A binder for this site on PduB, a bacterial microcompartment shell protein from Salmonella typhimurium, faces a mixed chemical problem. The circularly permuted BMC domain presents a strand edge with backbone groups available for hydrogen bonds, beside a hydrophobic surface fringed with charges.

The target sequence is: EFVGTAIGDTLGLVIANVDTALLDAMKLEKRYRSIGILGARTGAGPHIMAADEAVKATNTEVVSIELPRDTKGGAGHGSLIILGGNDVSDVKRGIEVALKELDRTF

The starting minibinder, 71 residues long, is: SPAEERAFLERLARESLEEAKKMGLSDLDTRYLGLIMFFSRVISLGIITENSVEVLREFAREADIDFYVQN

Backbone model:
Amino acid sequence: EFVGTAIGDTLGLVIANVDTALLDAMKLEKRYRSIGILGARTGAGPHIMAADEAVKATNTEVVSIELPRDTKGGAGHGSLIILGGNDVSDVKRGIEVALKELDRTF
Amino acid sequence: SPAEERAFLERLARESLEEAKKMGLSDLDTRYLGLIMFFSRVISLGIITENSVEVLREFAREADIDFYVQN
């Protein structure tokens, strides 16, 4: 929906009406109708703070966090947060809050 | 080069979709999973560029998934 610069630091996806089969394939709890996925090139602290702010501001939960590791000669470290909610509008807002929070800390 | 980066990203997207097909899901869920796997790989590799956004946006549009970019 929003388009950042060519070298953006954060990206988000929102999926409405997820099937339980998809949640199973992702090894997630089967109690969310909508999920949002936040990806950022940042350290664990800012990503956790962004996730915390998102769930405080919206009716969402943190379903999964994959924190960055410096393990191989890749170009960078990724972290991934998955938010879950019953209403797609809550999940969209959660992702937007998290993206804004990550932008502020850089 | 930008052309080499674009080709790599397109290959990575196709590989992600092929891996997703192995999970025995519906066609729609396979596209969702493939996109999520591709997204995760783009983030993990740190290749957040104009090309990666374009490939992600095209993939997301085909999967009817809302895609957001914030810088």

The binder lays its second helix across that surface and pairs a strand with the edge. Each variant below is made from the current lead and compared with it, beginning with this design. Nothing here is measured at the bench: all structures and effects on binding are computed.

## Glu50→Ile

If we swap in Glu50→Ile, does the binder hold on any differently? Not really; predicted binding is about the same. Either side chain, in the binder's third helix, touches target Ala6. The starting design remains the current lead.

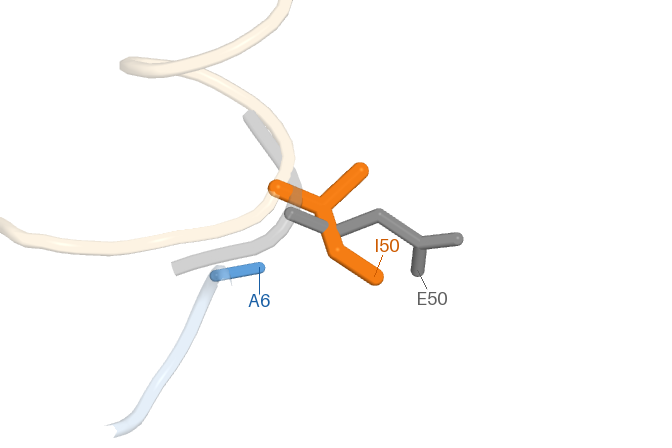
Glu50→Ile beside target Ala6, with the old side chain in gray, the new one in orange and the target in blue. Here and below, any dashes link polar atoms that lie close in one sampled model; the text goes by what most predictions agree on, which may be fewer bonds.

## Asp66→Glu

Is Asp66→Glu an upgrade or a downgrade? Neither; it is a predicted sideways move and is not kept. On the binder's strand, both acids pair with the backbone of target Val14 and form a salt bridge to target Lys92.

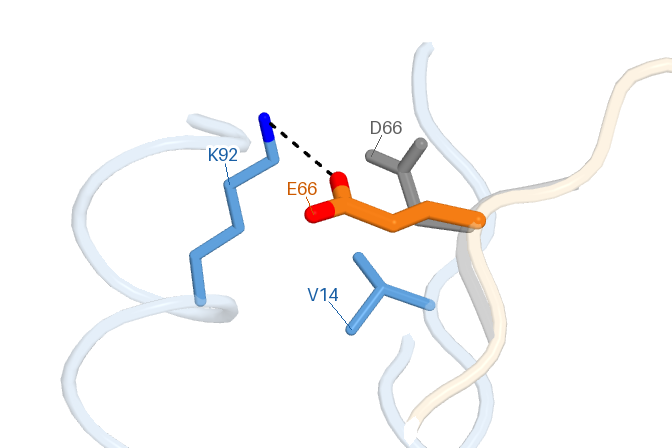
Asp66→Glu with target Val14 and Lys92.

## Val69→Tyr

What is the verdict on Val69→Tyr? Beneficial in the prediction, so it becomes the current lead. Valine at this strand position touches target Leu11. Tyrosine keeps that contact and reaches target Asp9, resting against it and forming a hydrogen bond. A ring with a polar tip plausibly suits this boundary between greasy and charged surface.

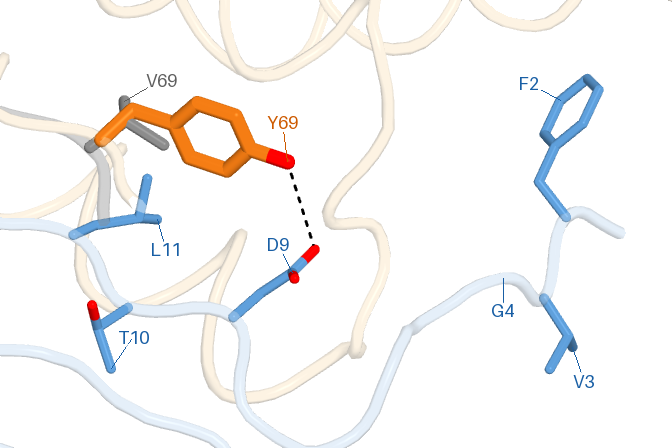
Val69→Tyr with target residues including Asp9, Thr10 and Leu11.

## Ser1→Gly + Asp66→Glu + Gln70→Asn

Is Ser1→Gly + Asp66→Glu + Gln70→Asn a gain or a loss? Probably a loss of predicted binding, so it is set aside. The binder's first residue gives up a faint contact with target Phe2, while Glu66 preserves the salt bridge. The shorter Asn70 still hydrogen-bonds to the backbone of target Leu99 but no longer nestles against that residue or target Asp103. No single replacement can be blamed.

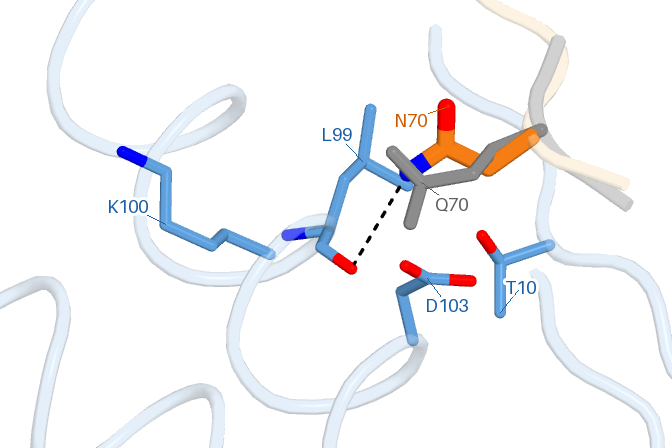
Gln70→Asn with target Thr10, Leu99, Lys100 and Asp103.

## Ile47→Leu

Does Ile47→Leu change the binder's hold? Not appreciably in the model, and the current lead stands. Both side chains reach from a binder loop to target Phe2, suggesting that either aliphatic shape will do.

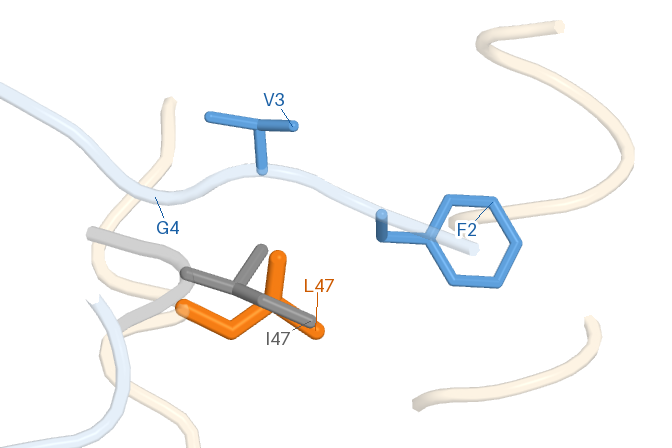
Ile47→Leu with target Phe2, Val3 and Gly4.

## Gln70→Tyr

Is Gln70→Tyr a step up or down? A sideways step, as computed, so glutamine stays. Tyrosine maintains strand pairing with target Thr10 and trades the contacts with target Leu99 for a hydrogen bond to target Asp103.

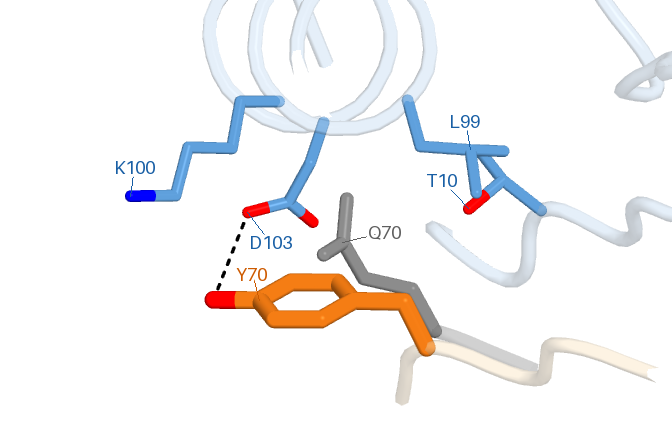
Gln70→Tyr with target Thr10, Leu99, Lys100 and Asp103.

## Glu4→Trp

How does Glu4→Trp fare? It is predicted to be detrimental and is dropped. Glutamate in the binder's first helix already touches target Phe2; tryptophan keeps that contact and adds target Glu1. The contacts do not explain the decline.

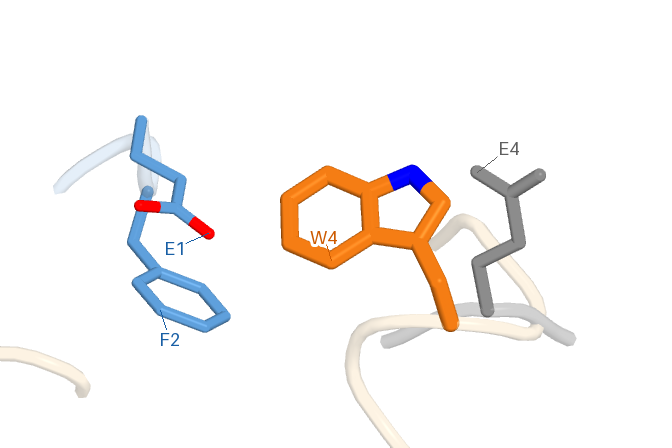
Glu4→Trp with target Glu1 and Phe2.

## Tyr68→Phe

Does Tyr68→Phe count as a gain or a loss? Probably a loss, the model suggests, and tyrosine stays. This strand residue still pairs with target Gly12 and touches target Val14, but it loses Ile95, Glu96 and Leu99 on the target's helix. The hydroxyl may help the ring span strand and helix.

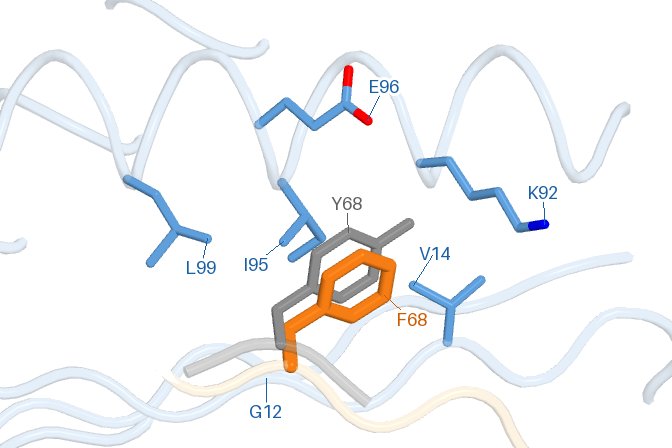
Tyr68→Phe with target Gly12, Val14, Lys92, Ile95, Glu96 and Leu99.

## Gln70→Asn

With Gln70→Asn alone, does the binder hold on differently? Yes, its predicted hold weakens, and the current lead is unchanged. Asparagine leaves target Leu99 and hydrogen-bonds to target Asp103, while binder Asp66 loses its salt bridge. Tyrosine makes a similar local trade without penalty, so losing Leu99 cannot be the whole explanation; the shorter side chain may simply fit less well.

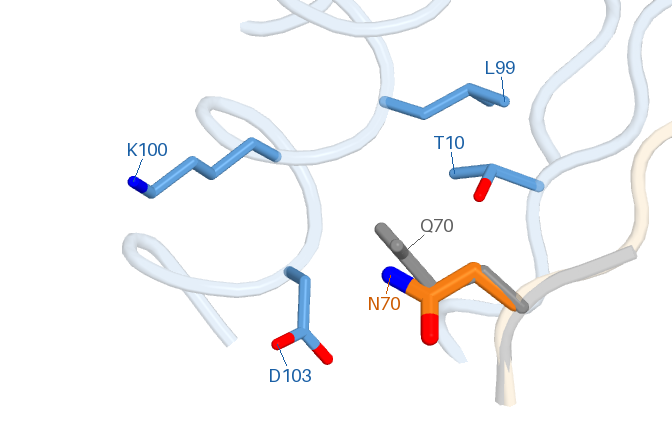
Gln70→Asn with target Thr10, Leu99, Lys100 and Asp103.

## Phe39→Val

Is Phe39→Val an upgrade or a downgrade? A large predicted downgrade, so phenylalanine stays. From the binder's second helix, the ring covers the target's Leu11, Gly12, Leu13, Ile37, Leu38, Gly39 and Leu80. Valine reaches only Leu13. Glycines leave room on a sheet's surface, and a broad ring likely fills hydrophobic space that valine cannot.

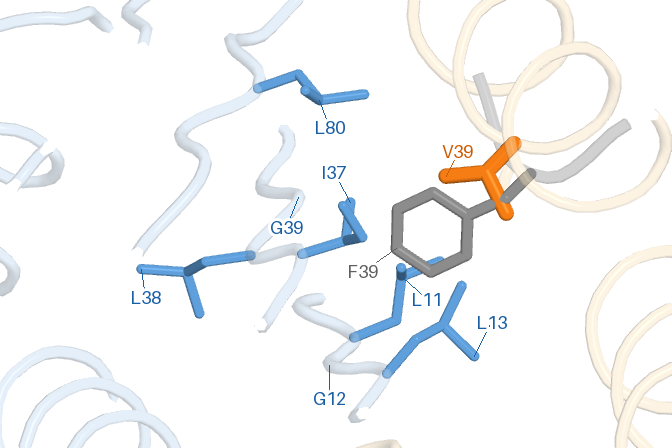
Phe39→Val with target residues including Leu11, Leu13, Ile37, Gly39 and Leu80.

## Tyr68→Gln

What is the verdict on Tyr68→Gln? Severely detrimental in the model, and it is discarded. Where tyrosine pairs with target Gly12 and lies against the target's helix, glutamine finds no lasting contact, and the binder settles into a different position. A flexible polar chain apparently cannot stand in for the ring as an anchor.

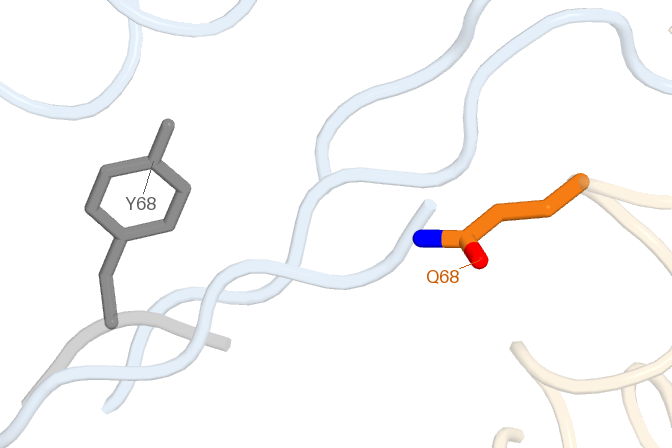
Tyr68→Gln, with the old binder laid onto the new pose and no target residue near enough to draw.

## Ile47→His

Would Ile47→His be a gain or a loss? A predicted loss, so isoleucine stays. Histidine lets go of target Phe2 and the binder shifts. Since leucine is tolerated, this loop position seems to prefer an aliphatic side chain to a polar ring.

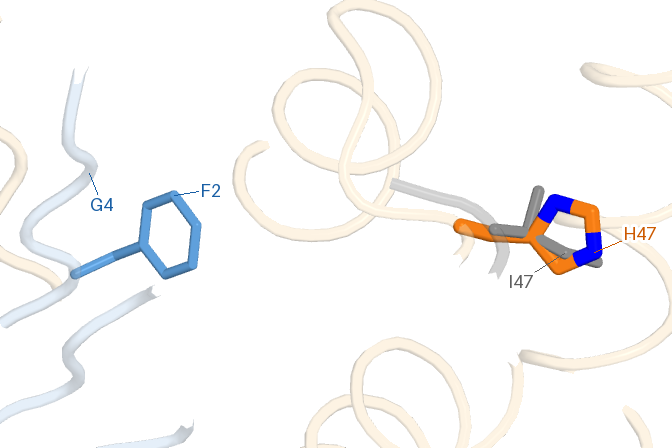
Ile47→His with target Phe2 and Gly4.

## Glu50→Arg + Ile65→Val + Asp66→Glu

If we swap in Glu50→Arg + Ile65→Val + Asp66→Glu, does the hold change? Yes, it is predicted to improve, making this the current lead. Neither side chain at binder position 50 has a persistent target contact here. Val65, just before the binder's strand, touches target Leu13 and Ile15 as isoleucine does. Binder Glu66 keeps its backbone pairing but lacks the salt bridge. These contacts do not account for the gain, and no replacement can take sole credit.

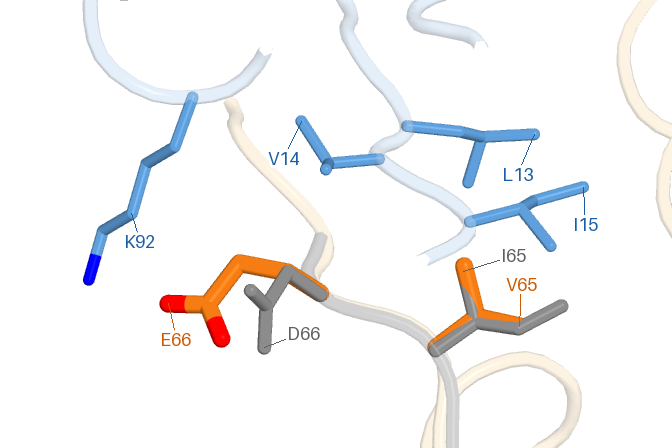
Ile65→Val + Asp66→Glu with target Leu13, Val14, Ile15 and Lys92.

## Val42→Thr + Val65→Ile + Asn71→Arg

Is Val42→Thr + Val65→Ile + Asn71→Arg a step up or down? A long step down in predicted binding, so none is kept. In the binder's second helix, Thr42 loses valine's glancing contact with target Leu11. Binder Ile65 retains target Leu13 but not Ile15, and the terminal arginine meets target Ala6 where asparagine grazes Asp9. Their separate effects cannot be untangled.

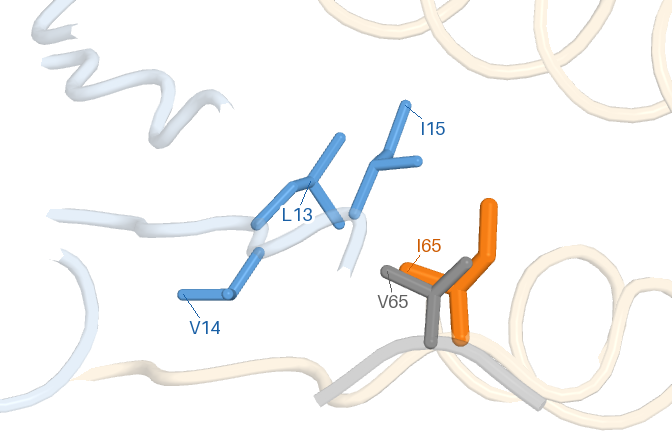
Val65→Ile with target Leu13, Val14 and Ile15.

## Tyr32→Arg

How does Tyr32→Arg fare? It is slightly beneficial, as computed, and becomes the current lead. Arginine in the second helix preserves tyrosine's contacts with target Ile15 and Leu22, presumably through its hydrocarbon stem. Its charge might also ease the repulsion between binder Asp29 and target Asp19, though it forms no salt bridge with the target. Elsewhere, binder Glu5 and Phe8 regain contact with target Phe2.

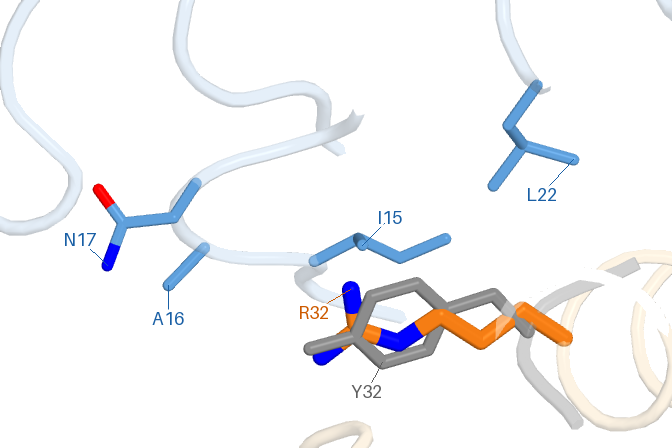
Tyr32→Arg with target Ile15, Ala16, Asn17 and Leu22.

## Glu5→Tyr + Tyr68→Thr + Gln70→Arg

Is Glu5→Tyr + Tyr68→Thr + Gln70→Arg a gain or a loss? A loss in the model, leaving the current lead in place. In the binder's first helix, Tyr5 adds target Val3 to the Phe2 contact. Binder Thr68 keeps its backbone pairing but loses target Val14, Ile95 and Glu96. Binder Arg70 forms a salt bridge to target Glu96, yet approaches the like charge of target Lys100. Losing the ring is a plausible cause, though this variant does not isolate it.

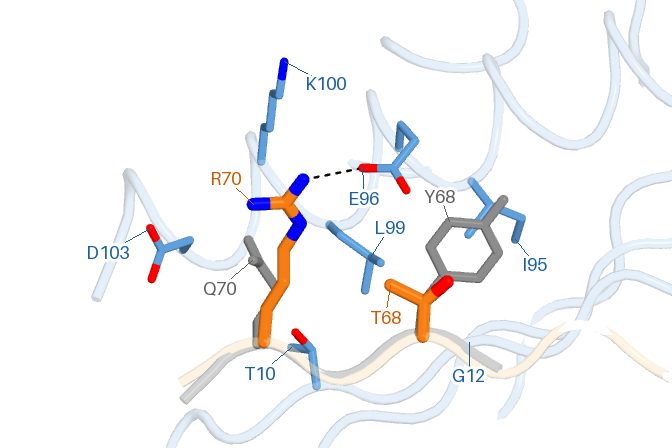
Tyr68→Thr + Gln70→Arg with target residues including Gly12, Ile95, Glu96, Leu99 and Lys100.

## What this target wants

The best design carries Tyr32→Arg + Glu50→Arg + Ile65→Val + Asp66→Glu + Val69→Tyr. It is predicted to bind far better than the start, with a confidently modelled interface.

Its sequence is: SPAEERAFLERLARESLEEAKKMGLSDLDTRRLGLIMFFSRVISLGIITRNSVEVLREFAREADVEFYYQN

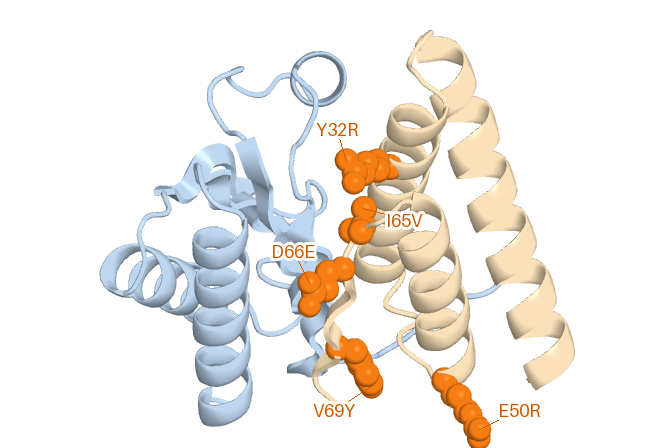
The final complex, with the target in pale blue, the binder in pale orange and side chains that differ from the start as orange spheres.

The predictions favor a hydrophobic helix face over the target's sheet, with a large ring at binder position 39 flanked by Leu35, Ile36 and Ile43. Alongside it, binder positions 66, 68 and 70 pair with the backbones of target Val14, Gly12 and Thr10. Tyrosine is preferred at 68, where it reaches the target's helix, and at 69, where it covers target Leu11, although its hydrogen bond to target Asp9 is absent from the final model.

At the margins, the predictions accept either acid at binder position 66, glutamine or tyrosine at 70, and isoleucine or leucine at 47, with a slight preference for arginine over tyrosine at 32. They argue against tryptophan at 4, histidine at 47 and asparagine at 70, and most strongly against trading the ring at 39 for a small side chain or the ring at 68 for a flexible polar one.